Biochemist: The target is the CBM21 domain of glucoamylase 1 from Rhizopus oryzae: ASIPSSASVQLDSYNYDGSTFSGKIYVKNIAYSKKVTVIYADGSDNWNNNGNTIAASYSAPISGSNYEYWTFSASINGIKEFYIKYEVSGKTYYDNNNSANYQVS

The starting antibody Fv, with each chain numbered sequentially, is: VH: QVQLVQSGAEVKKPGASVKVSCKASGYTFTELDIHWVRQAPGQGLEWVGWIKPSDGKTFYAQKFRGRVTMTRDTSISTAYMELSRLRSDDTAVYYCARNGKNRLMNWFDYWGRGTLVTVSS VL: QAVLTQPPSVSGAPGQRVTISCTGSSSNSDDFFDIHWYQQLPGTAPKLLIYGDNIRPSGVPDRFSGSKSGTSASLAITGLQAEDEADYYCQSLDKSLKARVFGGGTQLTVL

This is the structural model for those sequences.
Amino acid sequence: ASIPSSASVQLDSYNYDGSTFSGKIYVKNIAYSKKVTVIYADGSDNWNNNGNTIAASYSAPISGSNYEYWTFSASINGIKEFYIKYEVSGKTYYDNNNSANYQVS
Amino acid sequence: QVQLVQSGAEVKKPGASVKVSCKASGYTFTELDIHWVRQAPGQGLEWVGWIKPSDGKTFYAQKFRGRVTMTRDTSISTAYMELSRLRSDDTAVYYCARNGKNRLMNWFDYWGRGTLVTVSS
Amino acid sequence: QAVLTQPPSVSGAPGQRVTISCTGSSSNSDDFFDIHWYQQLPGTAPKLLIYGDNIRPSGVPDRFSGSKSGTSASLAITGLQAEDEADYYCQSLDKSLKARVFGGGTQLTVL
Repeated sequence: ASIPSSASVQLDSYNYDGSTFSGKIYVKNIAYSKKVTVIYADGSDNWNNNGNTIAASYSAPISGSNYEYWTFSASINGIKEFYIKYEVSGKTYYDNNNSANYQVS
Repeated sequence: QVQLVQSGAEVKKPGASVKVSCKASGYTFTELDIHWVRQAPGQGLEWVGWIKPSDGKTFYAQKFRGRVTMTRDTSISTAYMELSRLRSDDTAVYYCARNGKNRLMNWFDYWGRGTLVTVSS
Repeated sequence: QAVLTQPPSVSGAPGQRVTISCTGSSSNSDDFFDIHWYQQLPGTAPKLLIYGDNIRPSGVPDRFSGSKSGTSASLAITGLQAEDEADYYCQSLDKSLKARVFGGGTQLTVL
């Protein structure tokens, strides 16, 4: 994906090779202290929403923009879907793919 | 448009069972989980468990395991909760509630109006 | 088991602002996930008021707002009105028990 025009958080790309789930996230630089979390379902509990999470980490600024790259990587067996939560300055922003989440397959 | 219509009030004696129904309309019943939540008189909300209508899988709060059974009938878009070996402290309003879209967020976007179950000797 | 702690009661005058807190029992904010708020008017079923910490569903007035920082969440009601007199519950997930957990509830009185 390309740098968002207005979204505070948006998935750029992800990769899953059957064991390692990783990706890059566009994060708007609203304030220094940020928390970016990927929430996922791995299918082991038949799609129950038990709060499986991966912390993303700051990676780099994106030159010429007010966005940064944040990245995540985790060993996950059988990930099925996910969304992204961004907390900053007491506000919460989501990239949940228009409420459908991102489907991994 | 989304509606969850529950069965009427029930009066039961201790030791009996009760089965409450929840008929869904205004959406595709099999897409979203149905939760059950109860509220004893003058008390707060207490989650009982969920059922996945597509395959009938269930998960119950620890307090109710062994006494609660949740089922559904997809042909009539209806979920059921049965509670057995009733005690007086099971007296409560029992609500069904729909898990909202984005199933990973653990929220209840529509609620039934509740079914009062009174357990008295 | 996670515990969501709310004040038992709050009060305010018409037109004023009140806040209702919801505090998780864990010091780790990863165990205090998306916070949802429900309004329960007397004699009625709960109704979704705020979900995902601060998202207001269609039909909820913009004088209701939510926020979250760490293990503490807050519901704010501005321009308080008599019809806001109700019980308010926060709700989240207990990750270890895979259970949905409600706060104990807050009774709002409009004086």

Structural biologist: All structures and outcomes here are computed predictions, untested by experiment.

Biochemist: Is the light-chain N54D+I55M mutant predicted to strengthen or weaken binding?

Structural biologist: It is predicted to weaken it greatly, so the starting design remains the baseline. Light-chain D54 keeps the asparagine's hydrogen bond to the target T92 backbone, but M55 only grazes target Y94, against which isoleucine packs. Heavy-chain R103 also loses its salt bridge to target E81. Poorer packing or the added negative charge could be responsible.

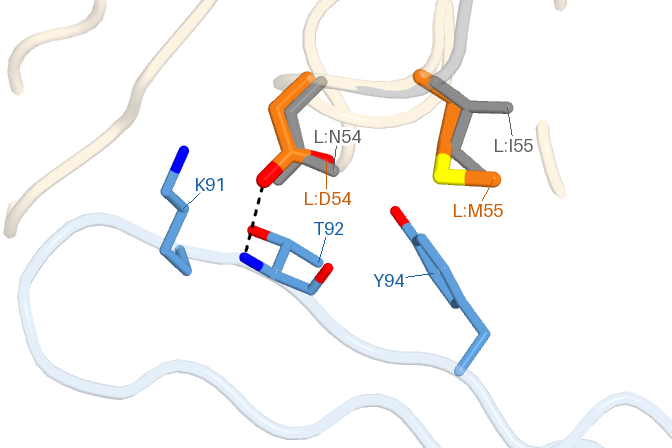
Light-chain N54D+I55M, with old side chains in gray, new ones in orange, and target K91, T92 and Y94 in blue. Each close-up shows one of several predicted models, with close polar atoms joined by dashes; the text follows the consensus of the predictions, so the two can differ.

Biochemist: What is the verdict on light-chain D31G+R100K?

Structural biologist: Slightly beneficial in the prediction, and it becomes the baseline. Light-chain position 31 has no stable target contact either way. At 100, arginine only brushes target N49, whereas lysine hydrogen-bonds to the target N48 backbone. That bond may help, though the replacements are not separated, and light-chain D30 loses its salt bridge to target K35.

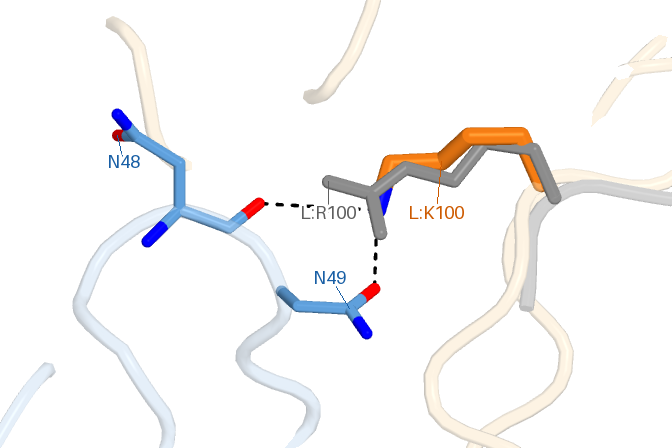
Light-chain R100K beside target N48 and N49.

Biochemist: Does binding rise after heavy-chain F59T+K101S with light-chain L97Q+K98H?

Structural biologist: No, predicted binding stays about flat, and the baseline stands. Heavy-chain T59 gains packing on target W47, while S101 largely gives up lysine's contact with target S99. Light-chain H98 adds a hydrogen bond to target N49, and position 97 stays out of contact. The pose shifts, with gains and losses apparently cancelling.

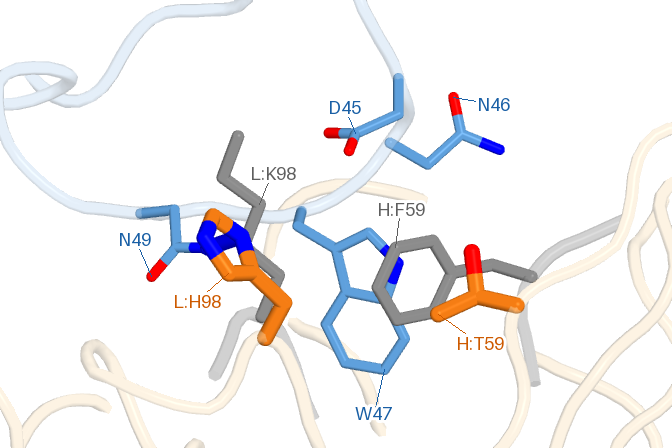
Light-chain K98H and heavy-chain F59T with target D45, N46, W47 and N49.

Biochemist: Is light-chain F32H worth synthesizing if my goal is tighter binding?

Structural biologist: No, it is predicted to bind worse and is dropped. The phenylalanine has no lasting target contact, while histidine settles against target G51 and T53. However, light-chain K95 loses its packing and hydrogen bond at that same glycine, so the new contact may displace a better one.

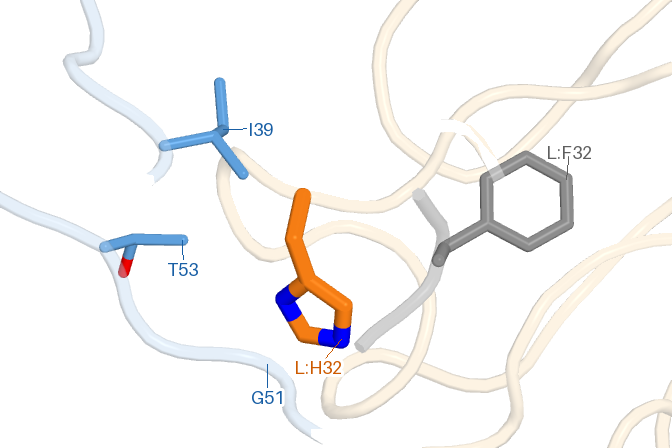
Light-chain F32H near target I39, G51 and T53, with the old binder laid onto the new pose.

Biochemist: Should heavy-chain R103N+L104F strengthen or weaken binding?

Structural biologist: It is predicted to weaken it, so the baseline holds. Neutral heavy-chain N103 still touches target W47 but cannot form arginine's salt bridge to target E81. At 104, leucine lies against target Y40, A41, E81 and Y83; phenylalanine keeps Y83 but otherwise moves to W47, N96 and N101. The ring may fit leucine's site poorly, though either replacement could carry the cost.

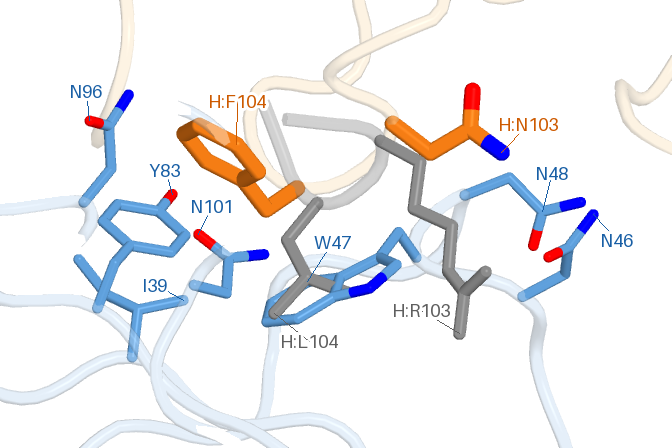
Heavy-chain R103N+L104F among target residues including W47, Y83, N96 and N101.

Biochemist: Your verdict on heavy-chain W50S+K52M with light-chain L97Y+K98L?

Structural biologist: Detrimental, by prediction, and not kept. Heavy-chain W50 rests against target N46 and N48, contacts the small serine loses, while M52 preserves packing on target W47. Light-chain position 98 moves from target N49 to N50, and 97 remains unengaged. Losing the broad tryptophan ring is a plausible cause, but four replacements and a shifted pose leave that uncertain.

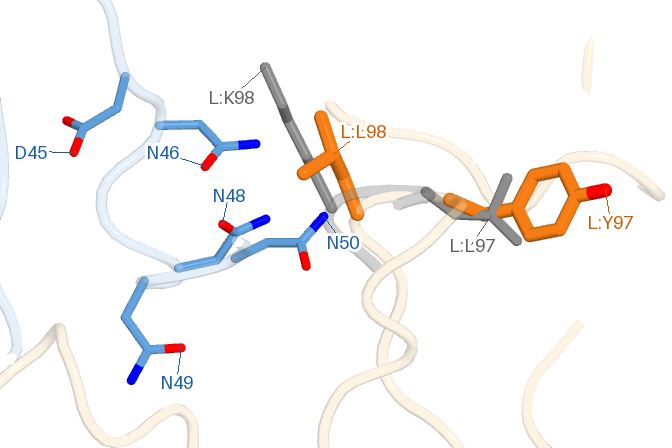
Light-chain L97Y+K98L with target D45, N46, N48, N49 and N50.

Biochemist: Tell me whether binding rises after light-chain K100L.

Structural biologist: Yes, predicted binding rises, making this the baseline. Leucine gives up lysine's hydrogen bond to the target N48 backbone and packs against target W47, which heavy-chain W50 now contacts too. Covering that aromatic side chain with nonpolar groups probably outweighs the lost bond.

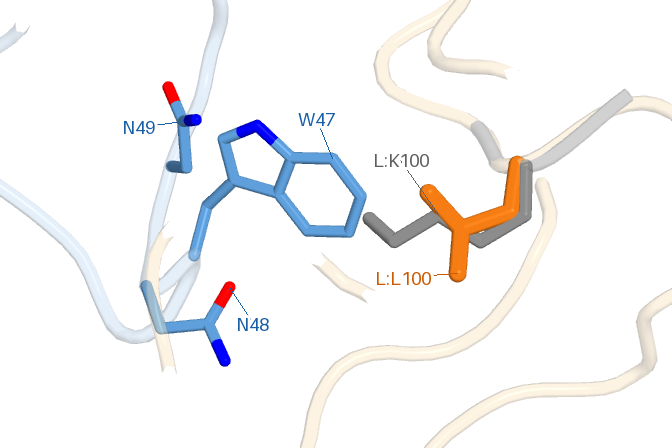
Light-chain K100L beside target W47, N48 and N49.

Biochemist: Would light-chain D53E be worth making for tighter binding?

Structural biologist: Probably not; computed binding looks unchanged, so aspartate stays. Both acids form a salt bridge with target K85, hydrogen-bond to target T92 and sit near the like charge of target E87. The extra methylene seems to offer nothing that aspartate cannot already reach.

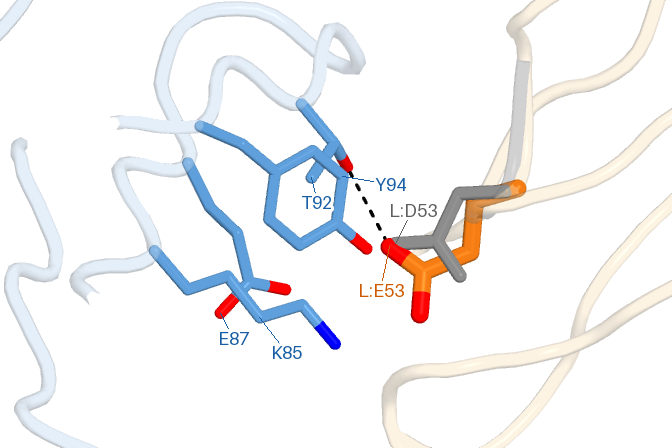
Light-chain D53E with target K85, E87, T92 and Y94.

Biochemist: On this baseline, is light-chain F32H predicted to strengthen or weaken binding?

Structural biologist: It is predicted to weaken it, and phenylalanine stays. Here the phenylalanine lies against target K35 and T37, whereas histidine finds no stable contact. Light-chain F33 and K95 also lose their packing on target G51. Both histidine mutants thus disturb contacts at that glycine, which may be their shared problem.

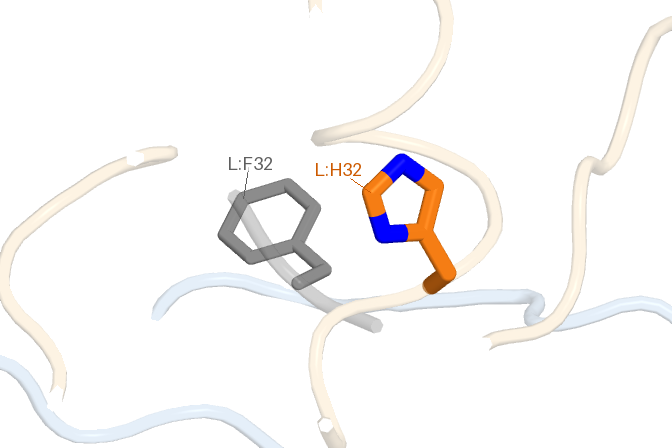
Light-chain F32H, with the old binder laid onto the new pose.

Biochemist: What is the verdict on heavy-chain K57Y+N102W+R103K with light-chain L100K?

Structural biologist: Beneficial in the prediction, and all four enter the baseline. Heavy-chain W102 keeps a hydrogen bond to target N101 and adds packing against target Y83, Y94 and N96, though a backbone bond to target S99 goes. Heavy-chain K103 bonds through its backbone to target N101, and Y57 contacts target N46 as lysine does. The restored light-chain K100 trades target W47 for hydrogen bonds to N48. The tryptophan's aromatic packing looks important, but this mutant alone cannot assign credit.

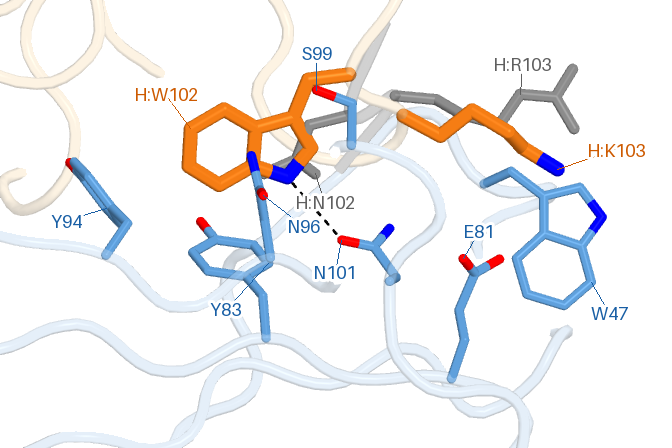
Heavy-chain N102W+R103K among target residues including Y83, Y94, N96 and N101.

Biochemist: Does binding rise after heavy-chain W102T?

Structural biologist: No, predicted binding falls sharply, so tryptophan stays. Threonine touches target N96 and S99 but loses target Y83, Y94 and the hydrogen bond to N101. This single replacement shows that the tryptophan matters, probably because its large indole can both reach the tyrosines and donate a hydrogen bond.

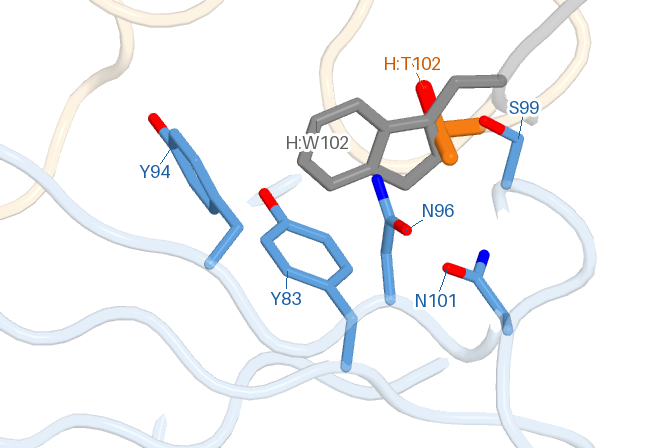
Heavy-chain W102T with target Y83, Y94, N96, S99 and N101.

Biochemist: Is heavy-chain Y57V with light-chain F33L worth synthesizing for tighter binding?

Structural biologist: Probably not; modelled binding is about the same, and the baseline is retained. Heavy-chain V57 loses most of tyrosine's contact with target N46. Light-chain L33 packs against target I39 and T53 instead of G51, keeping its backbone hydrogen bond to target K85. Both positions seem tolerant, unless opposing effects cancel.

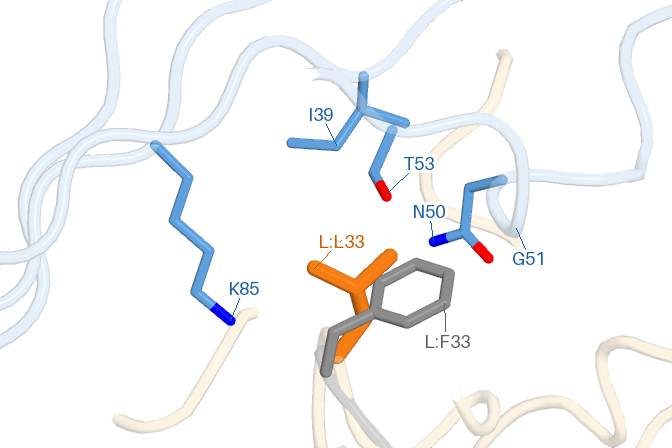
Light-chain F33L near target I39, N50, G51, T53 and K85.

Biochemist: Should heavy-chain Y57K+W102S+W107P with light-chain F33I strengthen or weaken binding?

Structural biologist: It is predicted to weaken it and is set aside. Heavy-chain S102 hydrogen-bonds to target E81 and N101 and touches W47, but leaves both target tyrosines. Heavy-chain K57 swaps target N46 for the S44 backbone, and light-chain I33 makes only glancing contacts. Heavy-chain position 107 has no stable contact either way, though proline could reshape its loop. The pose shifts, and lost aromatic packing is one likely contributor.

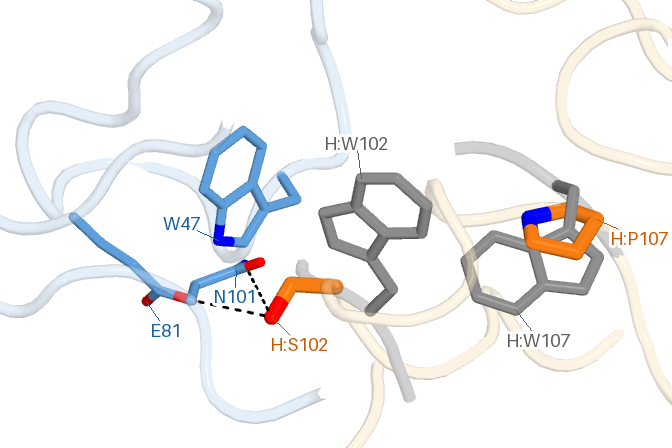
Heavy-chain W102S+W107P with target W47, E81 and N101, with the old binder laid onto the new pose.

Biochemist: Your verdict on heavy-chain M105I?

Structural biologist: Predicted to be detrimental, so methionine stays. It lies against target Y83 and Y94, while isoleucine merely skims target N49. Being hydrophobic appears insufficient: the long, flexible methionine probably reaches rings that a shorter, branched side chain cannot.

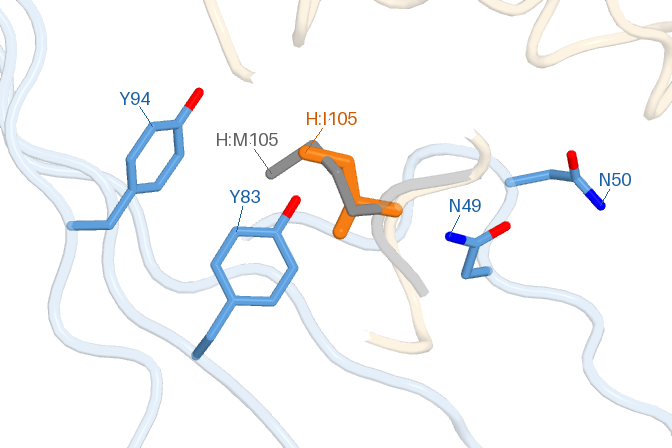
Heavy-chain M105I with target N49, N50, Y83 and Y94.

Biochemist: Tell me whether binding rises after heavy-chain W102G.

Structural biologist: No, computed binding falls steeply, and the baseline is unchanged. Glycine loses the contacts with target Y83, Y94, N96 and N101 and scarcely reaches S99. Heavy-chain M105 also comes off target Y83, suggesting that tryptophan helps position its neighbours as well as making its own contacts.

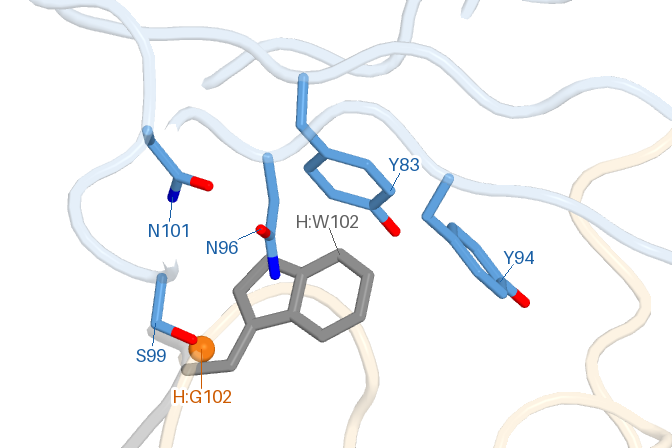
Heavy-chain W102G with target Y83, Y94, N96, S99 and N101.

Biochemist: Which design comes out best overall?

Structural biologist: The one carrying heavy-chain K57Y+N102W+R103K and light-chain D31G+R100K. It is predicted to bind far better than the start, with a confidently modelled interface.

Its sequence is: VH: QVQLVQSGAEVKKPGASVKVSCKASGYTFTELDIHWVRQAPGQGLEWVGWIKPSDGYTFYAQKFRGRVTMTRDTSISTAYMELSRLRSDDTAVYYCARNGKWKLMNWFDYWGRGTLVTVSS VL: QAVLTQPPSVSGAPGQRVTISCTGSSSNSDGFFDIHWYQQLPGTAPKLLIYGDNIRPSGVPDRFSGSKSGTSASLAITGLQAEDEADYYCQSLDKSLKAKVFGGGTQLTVL

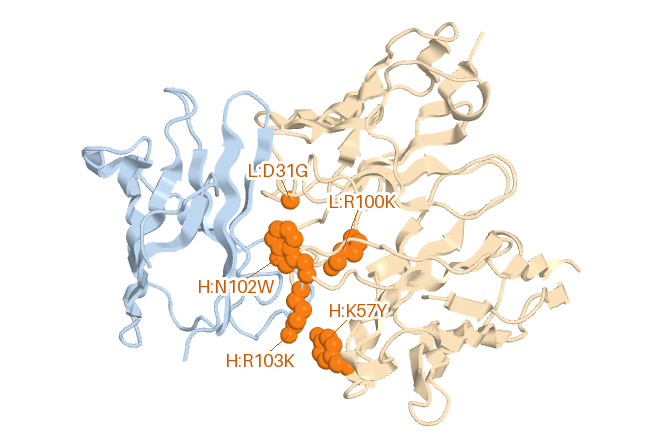
The whole final complex, with the target in pale blue, the binder in pale orange and side chains that differ from the start as orange spheres.

Biochemist: What does this target want from a binder?

Structural biologist: Above all, the predictions favor covering target Y83 and Y94, using tryptophan at heavy-chain 102 and flexible methionine at 105. Alongside them, heavy-chain L104 supplies aliphatic packing around target Y40 and A41, and light-chain I55 meets target Y94, though those two are only ever replaced in combinations.

Polar contacts surround this patch. Acidic light-chain D34 and D53 pair with target K85, with glutamate serving about equally at 53, and light-chain N54 bonds to the target T92 backbone. The target loop from N46 to N48 takes an aromatic ring from heavy-chain W50 and hydrogen bonds from light-chain K100. Leucine at that light-chain position is favored over lysine in their only isolated comparison, but is untested alongside heavy-chain W102.

The predictions disfavor small residues at heavy-chain 102, isoleucine at heavy-chain 105 and histidine at light-chain 32, as well as light-chain N54D+I55M and heavy-chain R103N+L104F as pairs. They suggest judging each new contact by what it displaces, especially at the two target tyrosines.